# Fitting a minibinder to an Hpt domain

The surface this binder covers is mostly helical, with a short loop at one edge. Leucine, phenylalanine and methionine side chains form a hydrophobic patch, bordered by polar and charged groups. It belongs to an Hpt domain-containing protein from Desulfocapsaceae, and the sequence may be just one domain of that protein.

Target: MATAEWNTGCMAIPKEERIEQIQEYLVEKFHLPREQISEMLPNFIGALVSHMDKLDVAFRSGDLIALGRAGHTMKGALLNLGINDCVDIAFELEQKGKAMDTTTDYSALLGELRERLGGLIR

The binder is a 69-residue miniprotein that meets this surface with its first and second helices.

Starting design: SMAEIREELRRGLRLLVAILLGDSEEAFRELGRDYVEWLAKRKGVDVDELLRYFDEEFDEIVEEYRRSQ

Computed backbone of the complex, before any changes:
Amino acid sequence: MATAEWNTGCMAIPKEERIEQIQEYLVEKFHLPREQISEMLPNFIGALVSHMDKLDVAFRSGDLIALGRAGHTMKGALLNLGINDCVDIAFELEQKGKAMDTTTDYSALLGELRERLGGLIR
Amino acid sequence: SMAEIREELRRGLRLLVAILLGDSEEAFRELGRDYVEWLAKRKGVDVDELLRYFDEEFDEIVEEYRRSQ
Repeated sequence: MATAEWNTGCMAIPKEERIEQIQEYLVEKFHLPREQISEMLPNFIGALVSHMDKLDVAFRSGDLIALGRAGHTMKGALLNLGINDCVDIAFELEQKGKAMDTTTDYSALLGELRERLGGLIR
Repeated sequence: SMAEIREELRRGLRLLVAILLGDSEEAFRELGRDYVEWLAKRKGVDVDELLRYFDEEFDEIVEEYRRSQ
């Protein structure tokens, strides 16, 4: 697939650039003042960290249904924050987990998701 | 108007619940109250009145989100 580079070589976006993208998206999409979004932003980052941790816990537990549900939660947060380059990964985690697919390399998907979020979550 | 402020509040709360609830209901409640206080002060309206509105609407906002999942 000619576009697979986003899956294997997408460079992590610098934290400050990612934050500006999120703020711009939220102002446009939710019609919220930028000042308001800036106040909420540390909480949004904390939630992404928490969702990432829940994905890890579900993966380590071997509970694919739980992993799929955690993928759904992460996908929703990513969509609402406009972090579109990560949405496909979360969606795959959701779909494959809920389908109890044992052939999917979940560890690789989780690693790629964490890599793309990069400095935003650490 | 208070009606417009309440509508803006609900838009922000729907964003917060979508981002936060997968972690914990308590996280959404605590941060939601902080957001309400901020908004009330920014709009120059009674903080306690807007907090009462949030407290009254809390369960419905959470349930609305959970039904949409």

Every structure and binding outcome here is computed, and nothing comes from measurement. Each mutant is made from the best design so far, called the parent, and compared with it. Mutations always refer to the binder.

## Along the first helix

What happens when the first helix takes E8D+I19Q+D23E? Predicted binding is weaker, and the model cannot place the mutant with confidence. In the parent, Glu8 hydrogen-bonds to target Gln36, Ile19 rests on target Phe44 and Leu81, and Asp23 touches target Ser50, His51 and Lys54. A polar glutamine may suit Ile19's greasy surroundings poorly, but the three mutations share the blame.

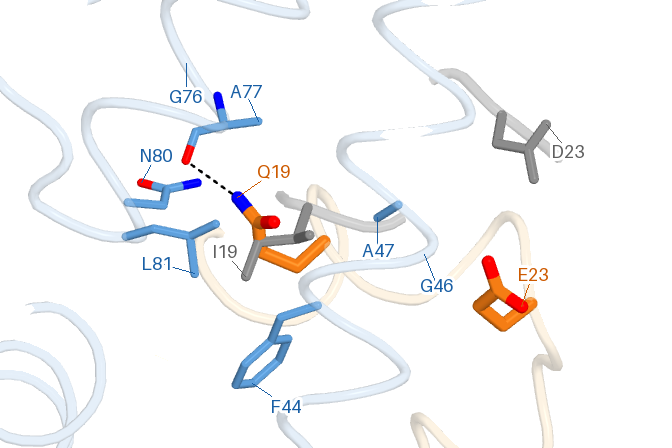
I19Q and D23E near target Phe44, Ala47, Asn80 and Leu81, with old side chains in gray, new ones in orange and target residues in blue. Dashes in these pictures mark polar contacts in a single prediction; the discussion ignores those that don't recur across predictions.

How does R11K+L16I+A18M fare, on the same helix? It is a predicted loss, with no reliable docked arrangement. The parent's Arg11 grazes target Phe30 and His31, Leu16 lies against target Met40 and Phe44, and Ala18 meets target Asn80. Branching near the backbone at 16 or extra bulk at 18 could spoil the fit, though neither is tested alone.

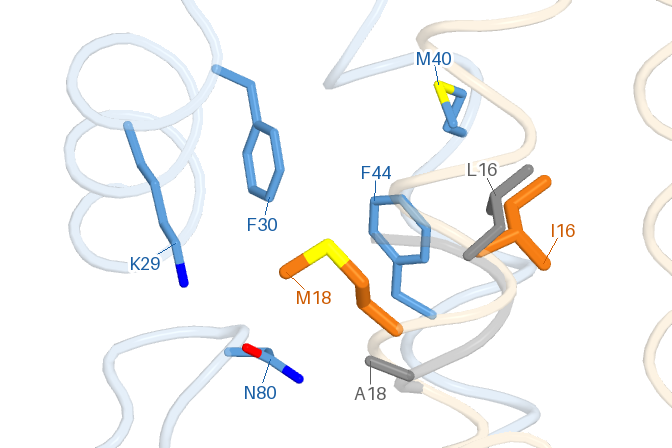
A18M and L16I beside target Phe30, Met40, Phe44 and Asn80.

## Around Gln36 and the neighboring patch

Does L39F, an aromatic ring on the second helix, make a difference? Predicted affinity is about the same, so the parent stays. Like the leucine, the phenylalanine only brushes target Gln36, and its added surface apparently goes unused. Some contacts from binder Glu8, Leu16 and Asp23 disappear at no evident cost.

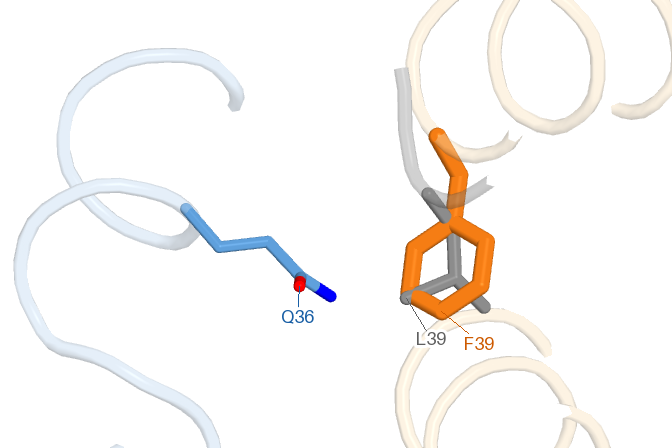
L39F next to target Gln36.

What about L15I, which swaps a first-helix leucine for its isomer? The mutant is less likely to bind, by the model, and its position on the target becomes uncertain. Leu15 nestles among target Leu26, Phe30 and Phe44. Isoleucine is just as hydrophobic but branches closer to the backbone, which suggests that shape matters in this patch.

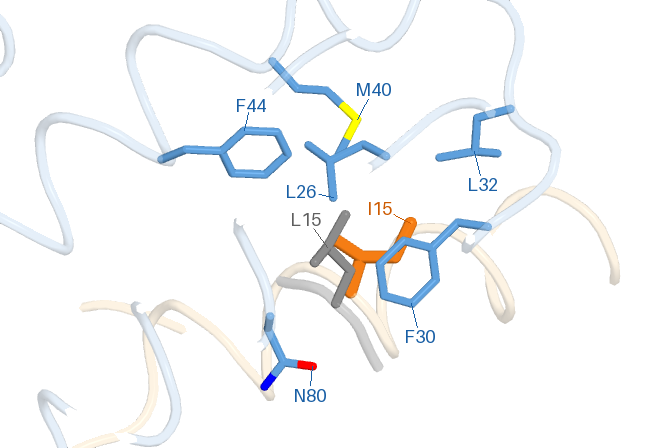
L15I among target Leu26, Phe30, Met40 and Phe44.

Can R42K exchange one positive side chain for another on the second helix? Predicted binding is essentially unchanged, and the mutation is not kept. Lysine forms the same salt bridge with target Glu35 that arginine does.

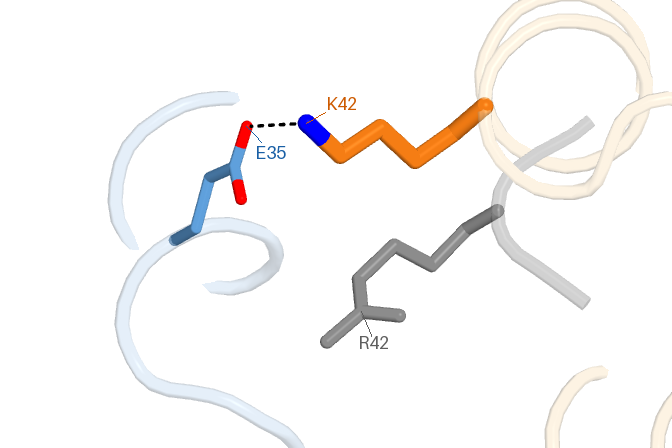
R42K opposite target Glu35.

What does E8Q do by removing a charge early in the first helix? It brings neither a predicted gain nor a loss, so the starting design remains the parent. Glutamine keeps the hydrogen bond to target Gln36, as an amide can. Elsewhere, binder Arg11 gains a hydrogen bond to the backbone of target His31, while Leu16 and Asp23 each give up some contact.

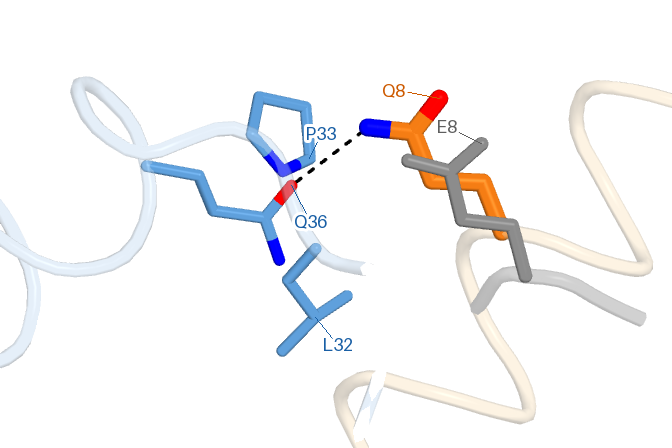
E8Q near target Leu32, Pro33 and Gln36.

## Asn43 and the stretch from Leu26 to Pro33

What follows when L31A trims a side chain on the second helix? Predicted binding is much stronger, and this mutant becomes the parent. Leu31 presses on target Asn43, whereas alanine hardly reaches it. Binder Leu20 now meets Asn43, Glu8 packs against target Gln36, and Arg11 hydrogen-bonds to the backbone of target His31, although Ile19 loses its backbone bond to target His51. One reading is that the bulky leucine keeps the binder from settling against this polar spot.

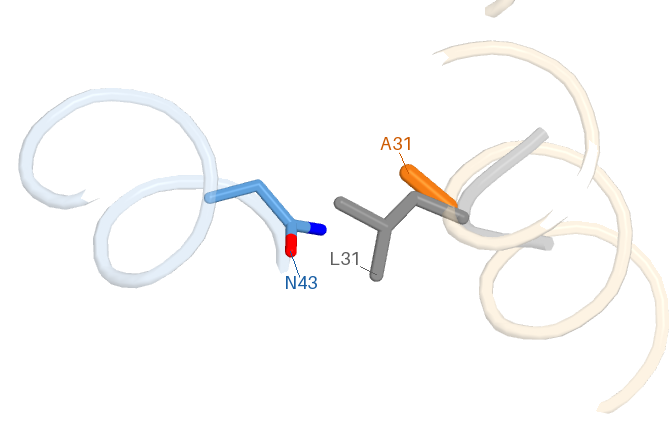
L31A beside target Asn43.

How does the new parent respond to the shorter side chain of L15V? Predicted affinity is lower. Valine touches target Leu26, Phe30, Met40 and Phe44, as leucine does, and adds Leu32, so the contacts alone do not explain the loss. Like isoleucine, it branches near the backbone, which may fill the patch less well and is less favorable in a helix.

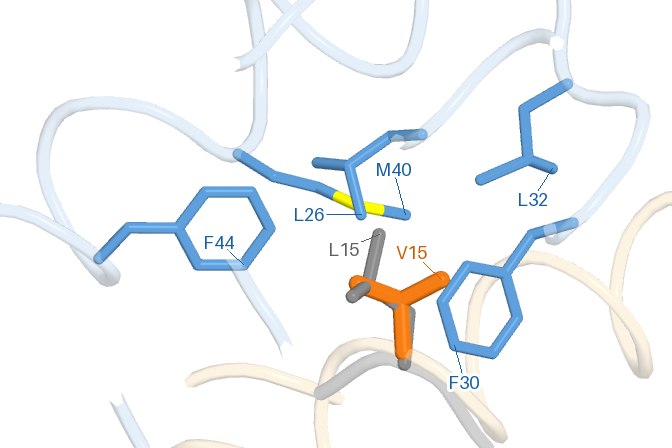
L15V among target Leu26, Phe30, Leu32, Met40 and Phe44.

And E8Q, now that Ala31 is in place? This time predicted binding is weaker. Glutamine retains the hydrogen bond and packing with target Gln36 and also reaches target Pro33, while binder Ile19 regains its backbone bond to target His51. Nothing there accounts for the drop, but it shows that a mutation's effect can depend on its parent.

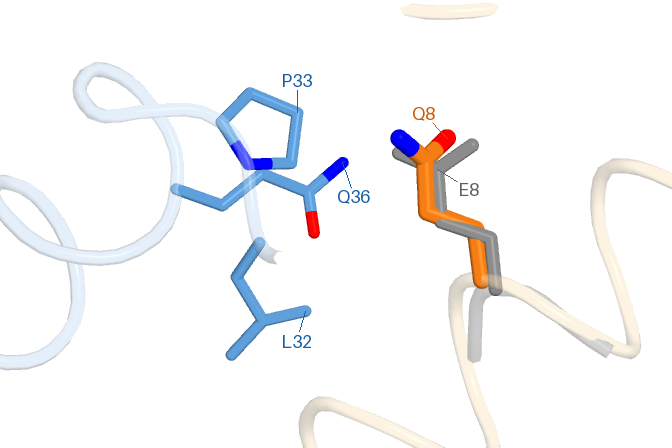
E8Q with target Leu32, Pro33 and Gln36.

What if R11G removes a first-helix side chain altogether? The result is a large predicted loss. Arg11 hydrogen-bonds to the backbone of target His31 and leans on target Leu32, which glycine scarcely touches. Binder Leu15 also loses target Met40, and new contacts from Ile19 and Leu20 do not compensate. The arginine probably anchors the binder to the target's loop, and glycine may loosen the helix too.

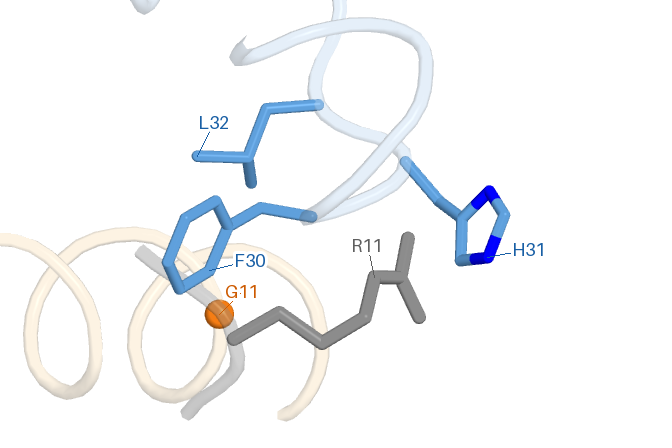
R11G facing target Phe30, His31 and Leu32.

Where does E8F+I19E+A31L lead, with changes on both helices? By the model, this mutant is far less likely to bind, and no dependable complex emerges. Phenylalanine cannot make Glu8's side-chain hydrogen bond to target Gln36. Glutamate brings a charge to where Ile19 lies against target Phe44, Asn80 and Leu81, and leucine restores the bulk near target Asn43. Any of these could contribute.

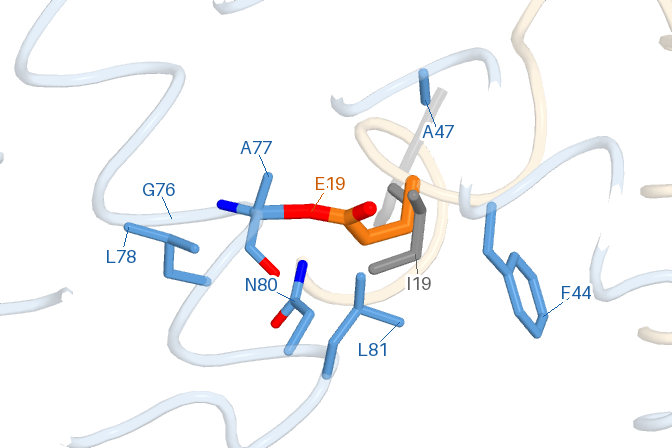
I19E near target Phe44, Ala77, Asn80 and Leu81.

## The flanks and center of the site

What does D23E do on its own, lengthening an acidic side chain on the first helix? Predicted affinity is higher, and the mutation is carried forward. Asp23 hydrogen-bonds to target Ser50, touches His51, and holds Lys54 through a salt bridge and a backbone bond. Glu23 merely rests on Ser50. Meanwhile, binder Leu15 reaches target Leu32, and Ala18 gains a backbone hydrogen bond to target Asn80. The gain may come from this resettling along the helix, since the local contacts do not explain it.

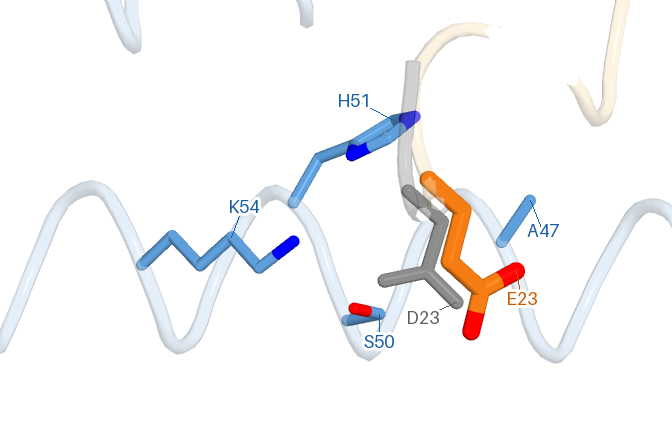
D23E beside target Ala47, Ser50, His51 and Lys54.

How do three polar replacements, L15D+A18S+W38Q, behave together? Predicted binding is far weaker, and the model finds no convincing placement. Aspartate puts a charge in Leu15's hydrophobic patch, serine alters the contact with target Asn80, and glutamine removes the ring that covers target Glu35, Gln36 and Glu39. Burying the aspartate looks especially costly, though this mutant cannot single it out.

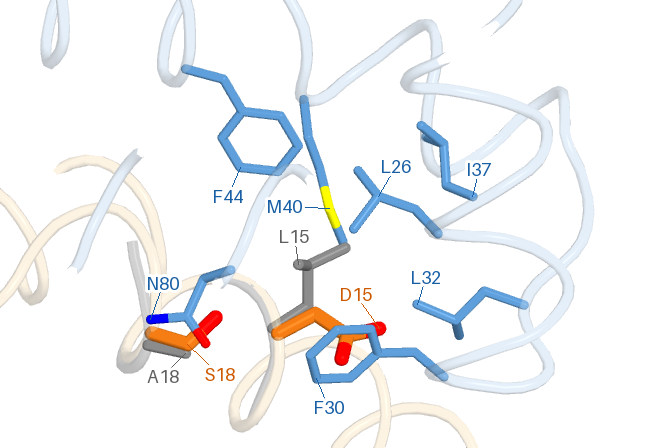
L15D and A18S, with the mutant laid onto the earlier design's pose, near target Leu26, Phe30, Met40, Phe44 and Asn80.

Does it matter if R42Q takes a positive charge off the second helix? Predicted affinity holds about level, and the parent is retained. Arg42 lies against target Glu35 and forms a salt bridge with it, while glutamine makes no lasting contact. The bridge seems to contribute little, as is common where water competes for both charges.

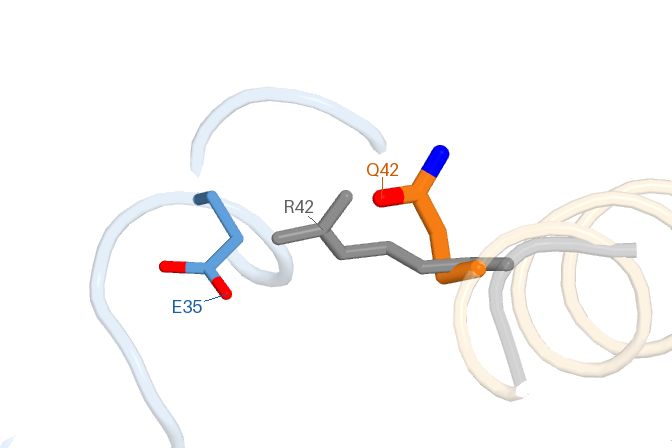
R42Q across from target Glu35.

What about R11K alone, which preserves a positive charge on the first helix? It gives a predicted loss. Lysine still lies against target Leu32 but lacks the hydrogen bond to the backbone of target His31. Together with the glycine result, this suggests that arginine's reach and hydrogen-bonding group matter beyond its charge.

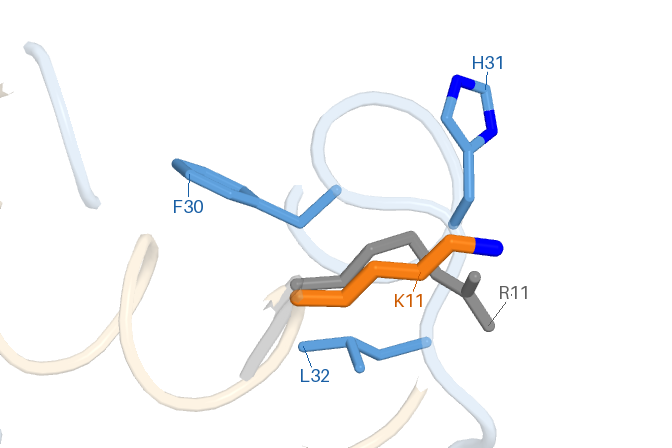
R11K by target Phe30, His31 and Leu32.

How does E8Q fare in the parent carrying both Ala31 and Glu23? Predicted binding is again weaker. Glutamate and glutamine both hydrogen-bond to target Gln36 and pack against it, so the contacts offer no explanation. The negative charge may help in the Ala31 designs, although it makes little difference in the starting one.

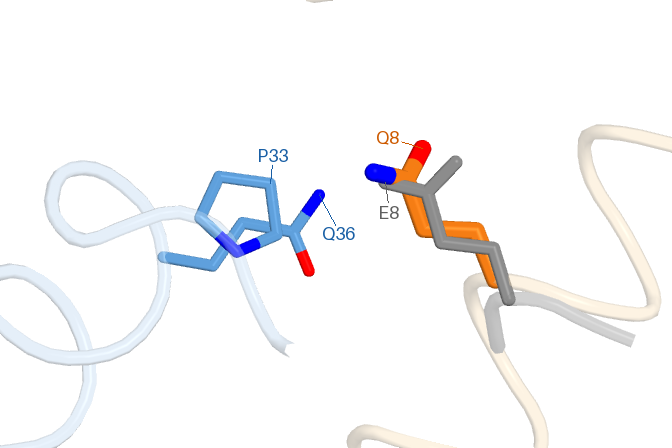
E8Q alongside target Pro33 and Gln36.

What comes of L15K, which puts a long, charged side chain on the first helix? Predicted affinity is much lower, with no trustworthy bound structure. Leu15 is surrounded by target Leu26, Phe30, Leu32, Met40 and Phe44, whose side chains offer no partner for a charge. Lysine would probably have to shed water with little in return.

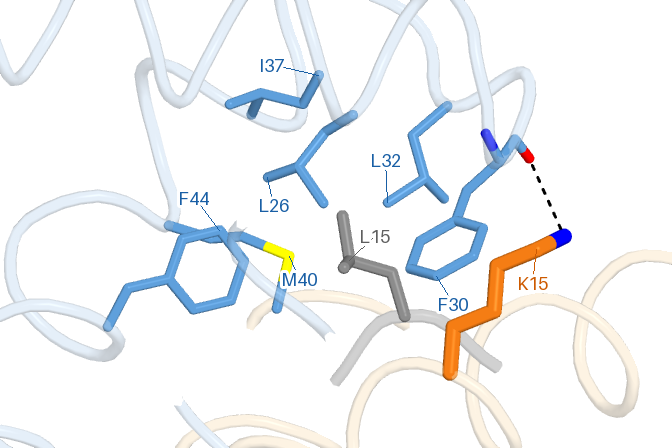
L15K amid target Leu26, Phe30, Leu32, Ile37, Met40 and Phe44.

## The helices over Gln36 and Met40

What happens with L16M+W38F+L39V, three exchanges among hydrophobic residues? The mutant is more likely to bind, by the model, and becomes the parent. Met16 keeps leucine's contacts with target Met40 and Phe44, and Phe38 covers target Glu35, Gln36 and Glu39 as tryptophan does. Val39 sits against Gln36, which leucine only skims.

Elsewhere, binder Glu8 reaches target Pro33, Arg11 adds a hydrogen bond to the backbone of target Phe30, and Ile19 recovers its backbone bond to target His51. Contacts with target Leu32 and Ala18's bond to target Asn80 are lost. Smaller side chains on the second helix may allow a closer fit, but no single mutation can take the credit.

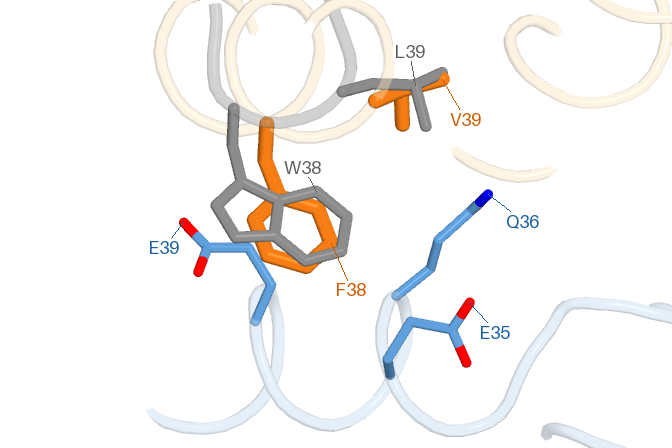
W38F and L39V against target Glu35, Gln36 and Glu39.

## What this target wants

The best design overall carries L16M+D23E+L31A+W38F+L39V. Its predicted binding is far stronger than the starting design's, and its interface is modelled with confidence.

Final design: SMAEIREELRRGLRLMVAILLGESEEAFREAGRDYVEFVAKRKGVDVDELLRYFDEEFDEIVEEYRRSQ

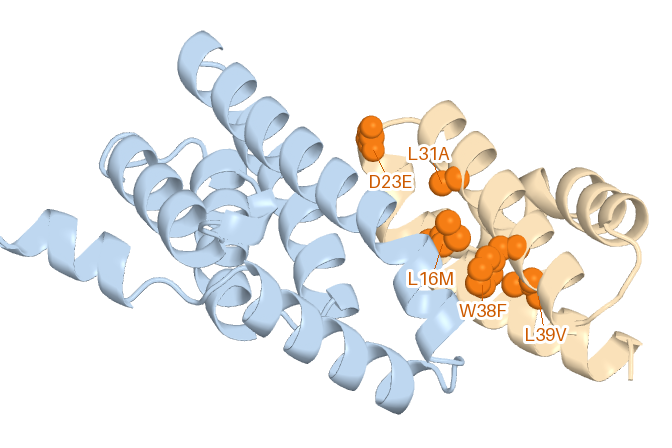
The whole final complex, with the target in pale blue, the binder in pale orange and side chains that differ from the start as orange spheres.

The predictions favor a hydrophobic face on the first helix, laid over target Leu26, Phe30, Met40, Phe44 and Leu81. Binder position 15 prefers leucine to every replacement tried. Met16 and Ile19 extend that face, although neither position is tested alone.

At the target's loop, the model favors Arg11, which hydrogen-bonds to the backbone of target Phe30 and His31, and Glu8 beside target Gln36. At the other end of the helix, it prefers glutamate to aspartate at 23. On the second helix, it favors a small alanine at 31, opposite target Asn43, and Phe38 and Val39 as part of a set with Met16. Binder Tyr35, never varied, hydrogen-bonds to target Gln36 and touches Met40, while position 42 accepts arginine, lysine or glutamine.

The predictions argue against charge or branching near the backbone at 15, glycine or lysine at 11, glutamine at 8 once Ala31 is present, and leucine's bulk at 31. Polar residues at 19 are also suspect, though they appear only alongside other mutations.